The target is excreted virulence factor EspC (type VII ESX diderm) from Actinomycetes.

Target sequence: MSDFQMDTERVRSAADTVHQLSANMSEFKLKKASPFAVDTGDAAVGTALIYFTGMYNAHIDAAQRWLDKTSGALHDTAQATEDMDDEIAETFKSIFSKL

Starting binder: DSVREAWRALLSELPIPEGRSPDEARLARRFRRVLEEDPIEALEEFVRAYRRLRRARRRGEDVDDADDELEAAEERLEEVSDRAASILLEMLAA

Backbone model:
């Protein structure tokens, strides 16, 4: 019983950690509004920088989506496990009360 | 070179933490080094291919070789950007 309870609390804690990691990644995206990429004086250099910053930020966005989805799945798993644990406990109570 | 200077100017706006422990500091230094150096070669390749493509188009020449070079540079930039994002995730998870 206590070992089972510890597992669901660990799962919820992991879900919260994963969510916080996703939130922390937002602060490391490169600014899209920076005028330097347009004002380099060289269209080829500006184009390369715009392309790379877009891809870097897109990879961060994709990682955040995956982390948020994983966090939600972990929360759902912990909830389903706790619901099953309660049902098992009620089953034992029913059996015991008949004795 | 102008690519390196332009990229470093962009990076100066991104606050990279120094880390509070020896392990965190090591990961932050690795992240900073990867960002400062790994994109440079791929960015230079993109610039070369882009200029070659524009030149071929102006001259009415076959663009297939320049298109292939640009696509290869784009793939390399994608690989570098993915690696940088992965190292960031490792640093923040430490």
């Amino acid at each position: 019983m206590s070992d089972f309870q510890m597992d669901t609390e660990r799962v919820r804690s992991a879900a919260d950690t994963v969510h916080q990691l996703s939130a922390n990644m937002s602060e490391f995206k490169l600014k899209k509004a920076s005028p330097f990429a347009v004002d380099t004086g060289d269209a080829a250099v500006g184009t390369a920088l715009i392309y790379f910053t877009g891809m870097y930020n897109a990879h961060i966005d994709a990682a955040q989506r995956w982390l948020d989805k994983t966090s939600g799945a972990l929360h759902d798993t912990a909830q389903a496990t706790e619901d099953m644990d309660d049902e098992i406990a009620e089953t034992f109570k029913s059996i015991f009360s008949k004795l | 070179d102008s690519v390196r200077e332009a990229w470093r100017a962009l990076l100066s706006e991104l606050p990279i933490p120094e880390g509070r422990s020896p392990d965190e500091a090591r990961l932050a230094r690795r992240f900073r080094r990867v960002l400062e150096e790994d994109p440079i070669e791929a960015l230079e390749e993109f610039v070369r291919a882009y200029r070659r493509l524009r030149r071929a188009r102006r001259r009415g020449e076959d663009v297939d070789d320049a298109d292939d070079e640009l696509e290869a540079a784009e793939e390399r930039l994608e690989e570098v950007s993915d690696r940088a994002a992965s190292i960031l995730l490792e640093m923040l998870a430490a």

All structures here are computed, and every statement about binding is a prediction drawn from those models, with nothing measured.

The first mutant carries L89D and A93S on the binder's third helix. L89 rests against the target's L21, M25 and L67, while A93 only grazes L21. The model suggests poorer binding than for the parent sequence, meaning the best design so far, here the starting one. Neither new residue keeps a steady contact. Putting a charge against a hydrophobic patch is the likelier cost, though the swaps aren't tested separately.

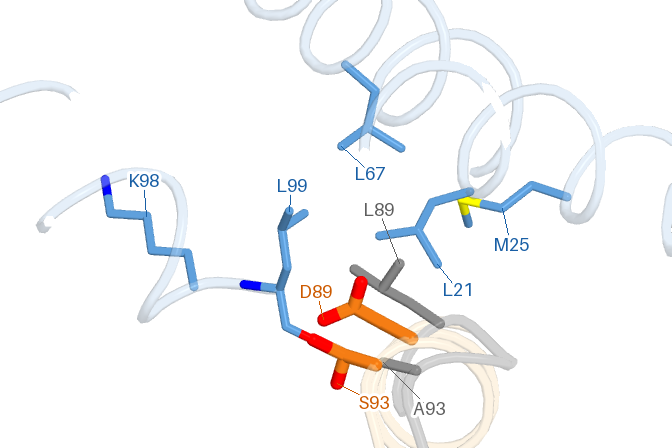
L89D and A93S near target L21, M25 and L67, with old side chains in gray, new ones in orange and target residues in blue. Only one of the repeated predictions is pictured each time, with dashes for its possible hydrogen bonds; some don't hold up in repeat predictions, and the text doesn't count them.

F31S changes a helix 2 residue whose ring lies against the target's F28. After this swap, the binder is predicted to hold on more loosely than the parent sequence. Serine makes no lasting contact, and binder W7, P17 and V80 each lose a partner, although P15 and A85 find new ones. The large ring probably helps organize the surrounding packing.

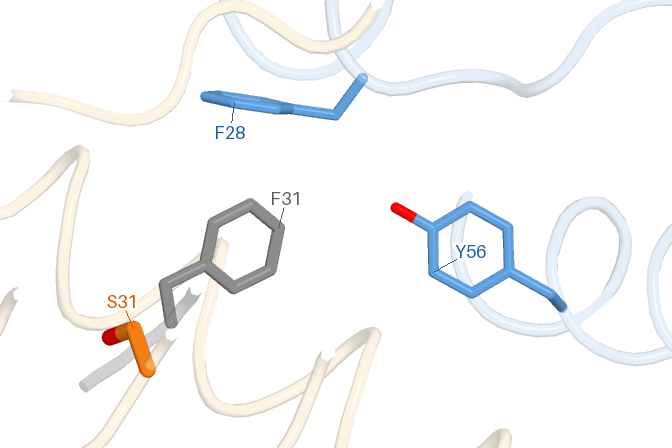
F31S with target F28 and Y56.

E78D shortens an acidic side chain on helix 3 that touches the target's M55. Predicted binding goes up. D78 keeps M55 and forms a hydrogen bond to target H59, while binder S81 gives up its own bond to that histidine and its contacts with F52 and Y56. The shorter side chain seems to place the carboxylate better for H59. E78D joins the parent sequence.

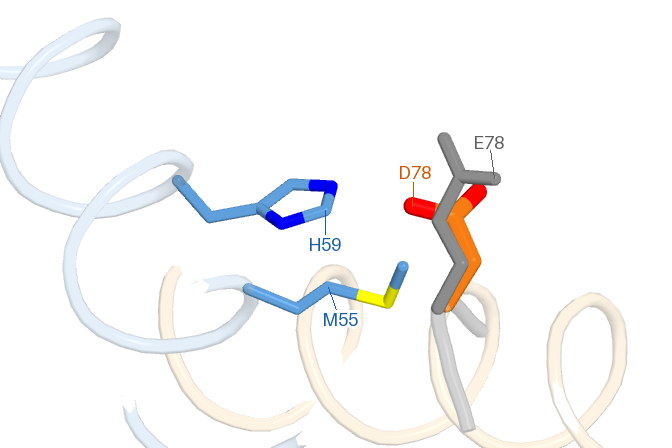
E78D with target M55 and H59.

The next mutant pairs L10Q on helix 1 with D82W on helix 3. L10 touches the target's L30, and D82 sits against its H59. The pair comes out neutral for predicted affinity and is not kept. Q10 trades hydrophobic contact for a hydrogen bond to the backbone of target K31, W82 still meets H59, and binder S81 regains its earlier contacts. Either both positions are tolerant or the effects cancel.

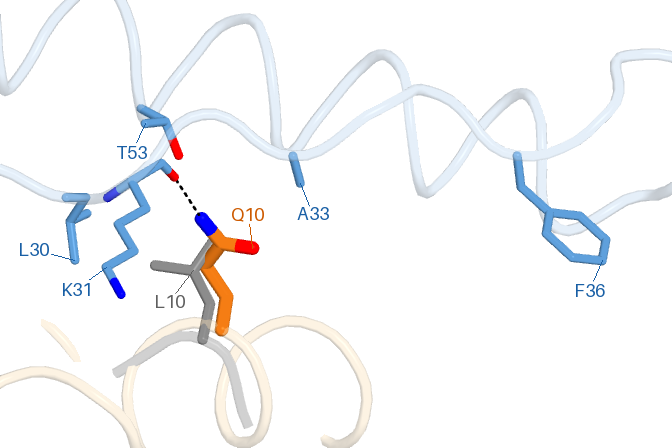
L10Q with target L30, K31 and A33.

P39L replaces a helix 2 proline that lies against the target's F52. In this mutant, the modelled association is far weaker than in the parent sequence. Leucine still reaches F52, but binder L35, L77 and L88 lose target Y56, Y51 and M25, respectively. Such scattered losses suggest that the bigger side chain shifts how the helices sit.

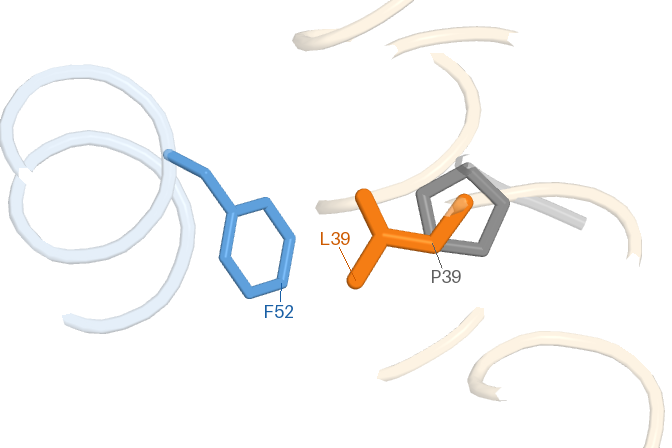
P39L with target F52.

L43Y, also on helix 2, changes a residue that contacts the target's A48. Compared with the parent sequence, it shows a large loss of predicted affinity. Tyrosine touches more of the target (A48, L49 and F52), but binder P39 loses F52. The ring probably crowds a space that suits leucine, so more contacts need not mean a better fit.

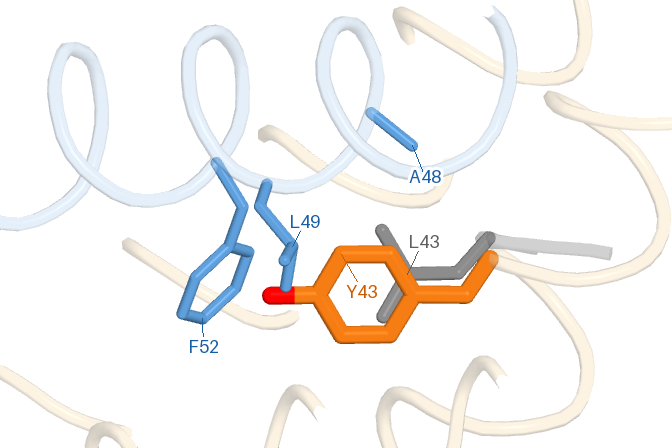
L43Y with target A48, L49 and F52.

V47A and S81A come together. On helix 2, V47 meets the target's A44 and V45, and on helix 3, S81 meets its M55 and H59. The calculation suggests better binding. Both alanines keep those partners, and A81 and binder F31 each pick up target Y56. Small, helix-friendly, nonpolar residues may let the surfaces settle together, though neither swap can be credited alone. Both join E78D in the parent sequence.

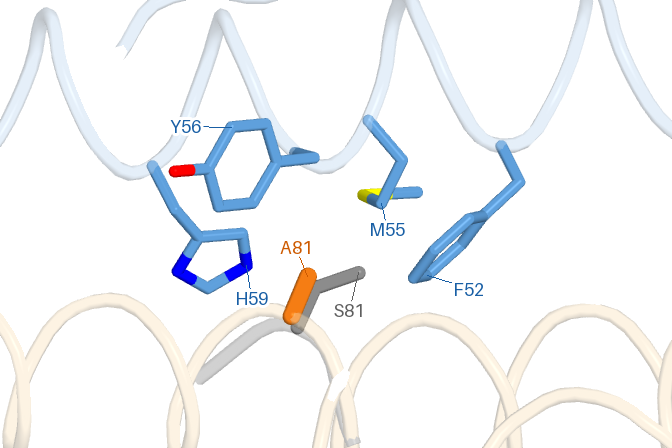
S81A with target F52, M55, Y56 and H59.

Another mutant combines L14V and L92F. L14, in the loop after helix 1, touches the target's F28 and L30, while L92, near the end of helix 3, nestles among its L21, N24, M25 and F28. With both swaps, the predicted grip is much looser than the parent's. V14 loses F28, F92 loses N24, and binder L89 slips off L21. Both changes may disturb the packing around F28.

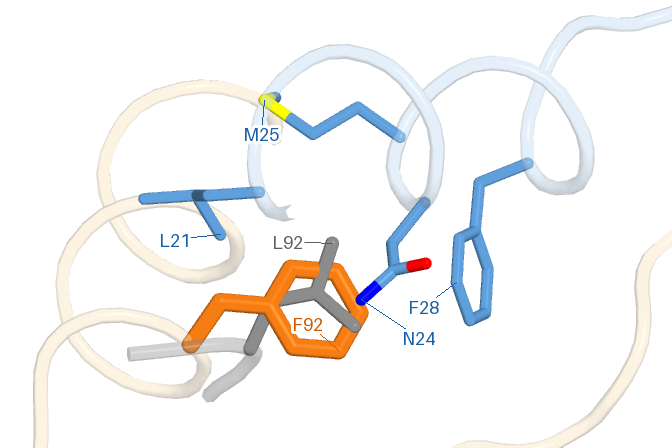
L92F, from the mutant with L14V, beside target L21, N24, M25 and F28.

L92F by itself changes only the leucine among those four target residues. Predicted binding goes down, though less than with L14V included. F92 holds N24, M25 and F28, but both it and binder L89 lose L21. The ring seems to fit this spot less well and to unsettle its neighbor.

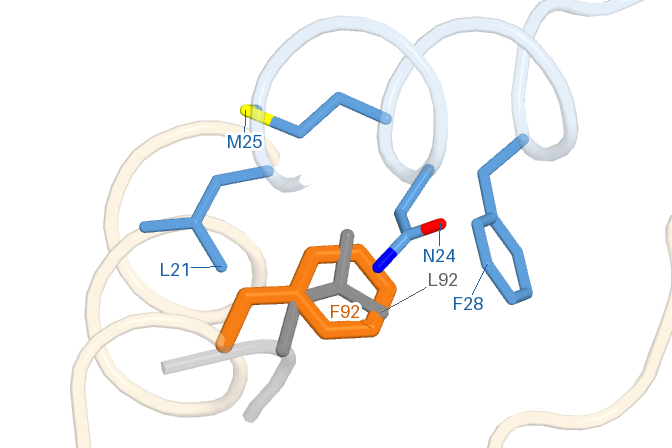
The single swap L92F with target L21, N24, M25 and F28.

Now L92F is paired with A93L, at the neighboring binder position that only brushes the target's L21. This combination is predicted to be affinity-neutral, so the parent sequence stays. F92 touches all of leucine's partners and L93 lightly reaches target L21, W66 and L67, although binder L89 still loses L21. Since L92F alone does worse, A93L appears to compensate, perhaps by covering more hydrophobic surface.

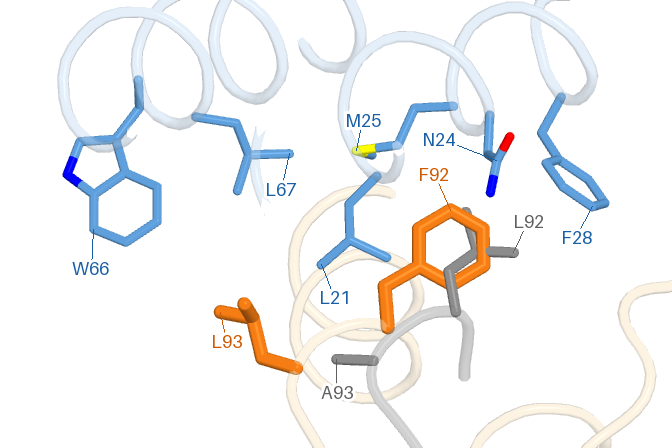
L92F and A93L with target L21, N24, M25, F28, W66 and L67.

P39A returns to the binder proline against the target's F52. This mutant's modelled binding is about as strong as the parent's. Alanine keeps F52, while other contacts are both gained and lost. Taken with P39L, this suggests that the position needs a small side chain more than it needs proline's rigid ring.

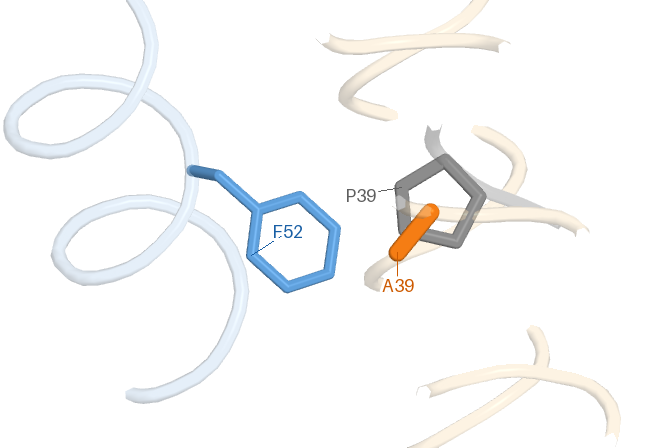
P39A with target F52.

L10Q and L14V are then combined. In the current parent, L10 touches the target's A33, and L14 its F28 and L30. Against that parent, computed affinity shows little change. Q10 keeps A33 and bonds to the K31 backbone, while V14 loses F28 and binder F31 picks it up. L14V is tolerated here, so its cost alongside L92F probably depends on the combination.

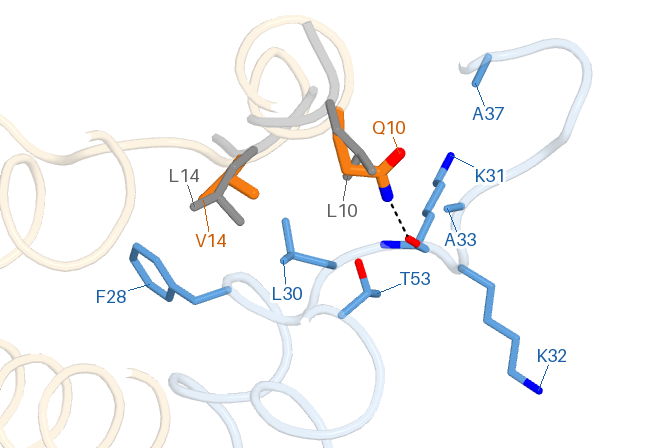
L10Q and L14V with target F28, L30, K31 and A33.

A47D changes the helix 2 alanine that sits against the target's A44 and V45. The model points to far poorer binding. Aspartate loses both contacts and lands close to target D42. Repulsion between the two negative charges, on top of the lost nonpolar contact, is the likely reason.

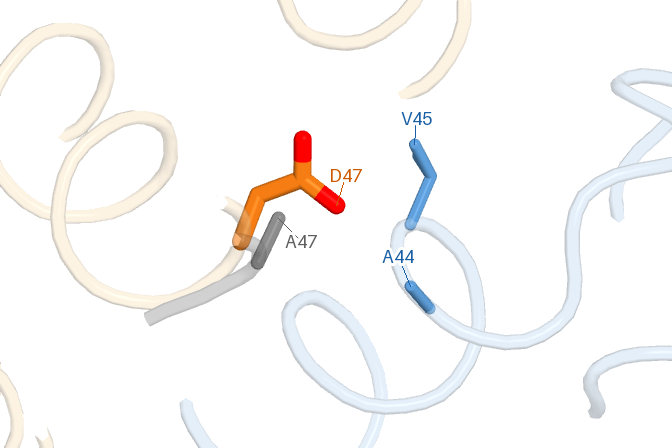
A47D with target A44 and V45.

Y50F is tried with L92F. Y50, on helix 2, lies against the target's A44 and T47, and L92 in its usual site by L21 and F28. After these swaps, the binder is expected to hold on more loosely than the parent. Both phenylalanines keep the old partners, but binder L89 again loses L21. The result resembles L92F alone, so the hydroxyl at position 50 probably matters little.

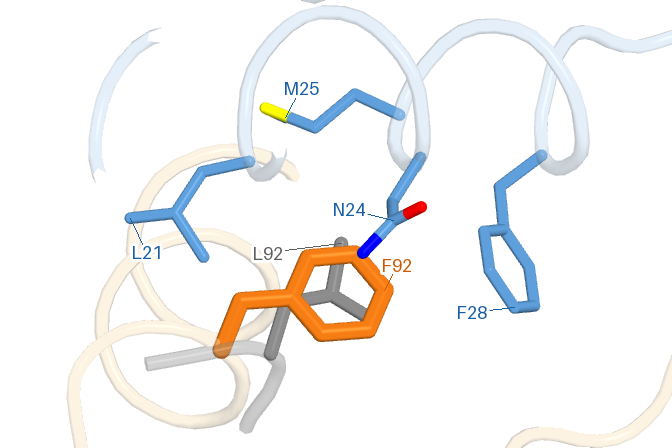
L92F, from the mutant with Y50F, beside target L21, N24, M25 and F28.

L10Q on its own replaces the binder leucine touching the target's A33. Predicted binding stays about level. Q10 leaves A33 and again bonds to the K31 backbone, while binder L11 picks up L30, and P15 and F31 reach F28. The new interactions seem to roughly repay what is lost.

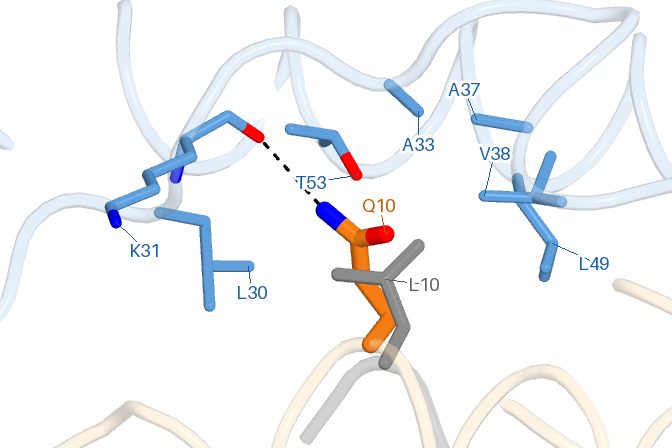
L10Q with target L30, K31 and A33.

E74K reverses the charge of a helix 3 residue lying against the target's Y51. The swap reads as neutral for predicted affinity. Lysine keeps the same contact, which suggests that Y51 mainly meets the hydrocarbon stretch both side chains share, whatever the charge at the tip.

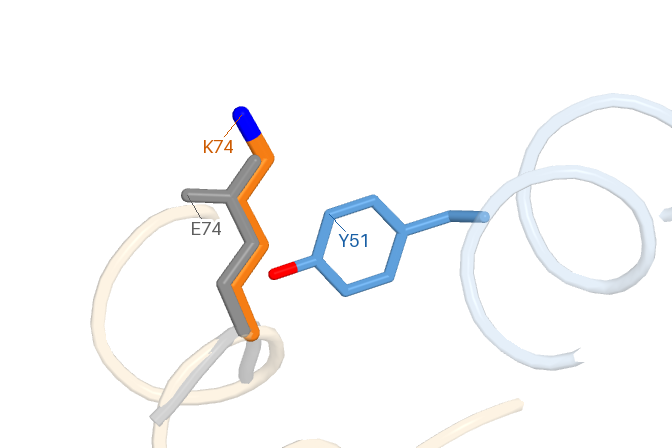
E74K with target Y51.

L14K swaps the binder's loop leucine that touches the target's F28 and L30. In this mutant, predicted binding roughly matches the parent's. K14 gives up both contacts and hydrogen-bonds to the backbone of target E27. Binder L11 and F31 take up L30 and F28, which may be why the leucine is not missed.

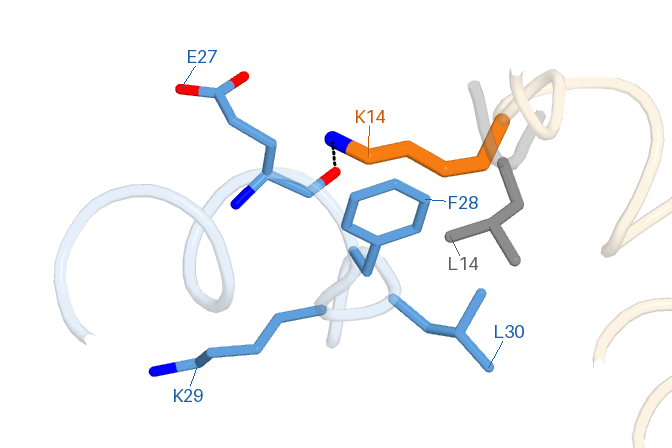
L14K with target E27, F28 and L30.

L35M is combined with L92F. L35, on helix 2, touches the target's F52 and Y56, and L92 its L21, N24, M25 and F28. Relative to the parent sequence, the mutant loses predicted affinity. M35 keeps only Y56, and binder F92 and L89 both lose L21. L92F alone could account for this, so there is no clear extra cost from methionine.

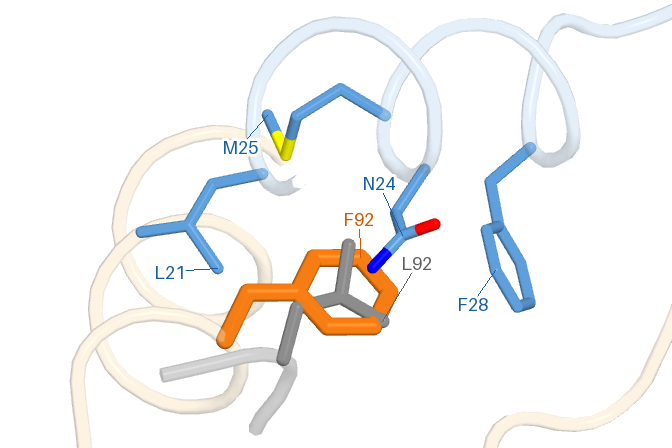
L92F, from the mutant with L35M, beside target L21, N24, M25 and F28.

D78E and L92Y are made together on helix 3. D78 touches the target's M55 and hydrogen-bonds to its H59, while L92 fills the site by L21 and F28. The calculation suggests much poorer binding. E78 touches M55 and H59 without the hydrogen bond, Y92 loses N24 and M25, and binder L89 loses L21. Both swaps plausibly contribute, since one undoes an earlier gain and the other brings back an aromatic ring at 92.

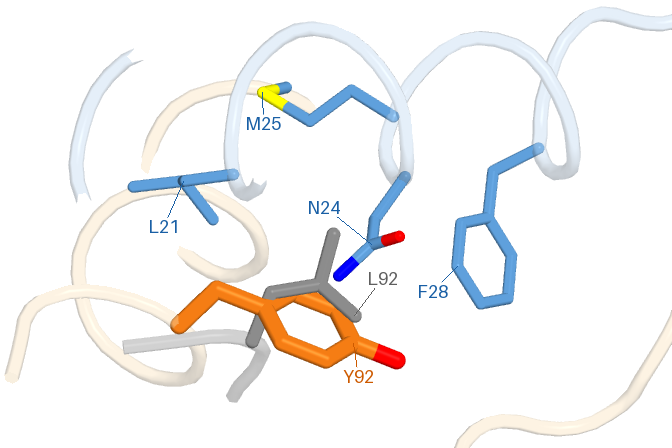
L92Y with target L21, N24, M25 and F28.

The best design overall carries V47A, E78D and S81A. It is predicted to bind far better than the starting binder, and its modelled interface is a confident one.

Final binder: DSVREAWRALLSELPIPEGRSPDEARLARRFRRVLEEDPIEALEEFARAYRRLRRARRRGEDVDDADDELEAAEERLDEVADRAASILLEMLAA

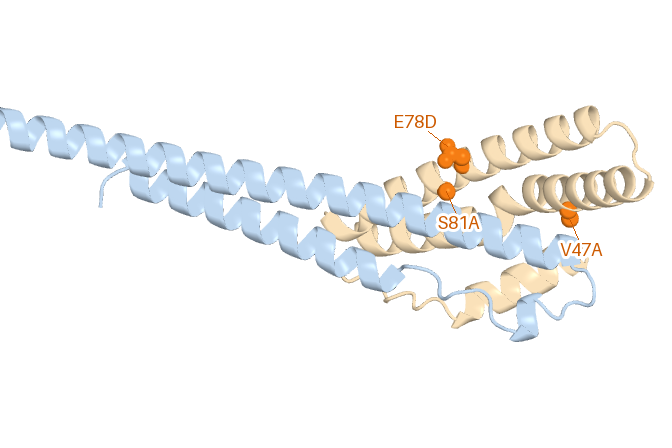
The final complex, with the target in pale blue, the binder in pale orange and the side chains that differ from the start as orange spheres.

For this target, the predictions favor a mostly nonpolar face with closely matched side-chain sizes. Binder L89 and L92 suit the patch around target L21 and M25, and position 31 prefers phenylalanine to serine near F28 and Y56. Along target A44 to F52, they favor proline or alanine at binder position 39, leucine at 43 and a small nonpolar residue at 47. Near target M55 and H59, the preferred arrangement is an aspartate at 78 for the hydrogen bond and an alanine at 81, the latter tested only together with A47.

Binder positions 10, 14 and 74 accept the polar or charged residues tried there, without a predicted gain. The models argue against extra bulk at 39 or 43, a negative charge at 47 beside target D42, and probably one at 89. An aromatic ring at 92 is also disfavored, and breaks even only as phenylalanine with a leucine at 93.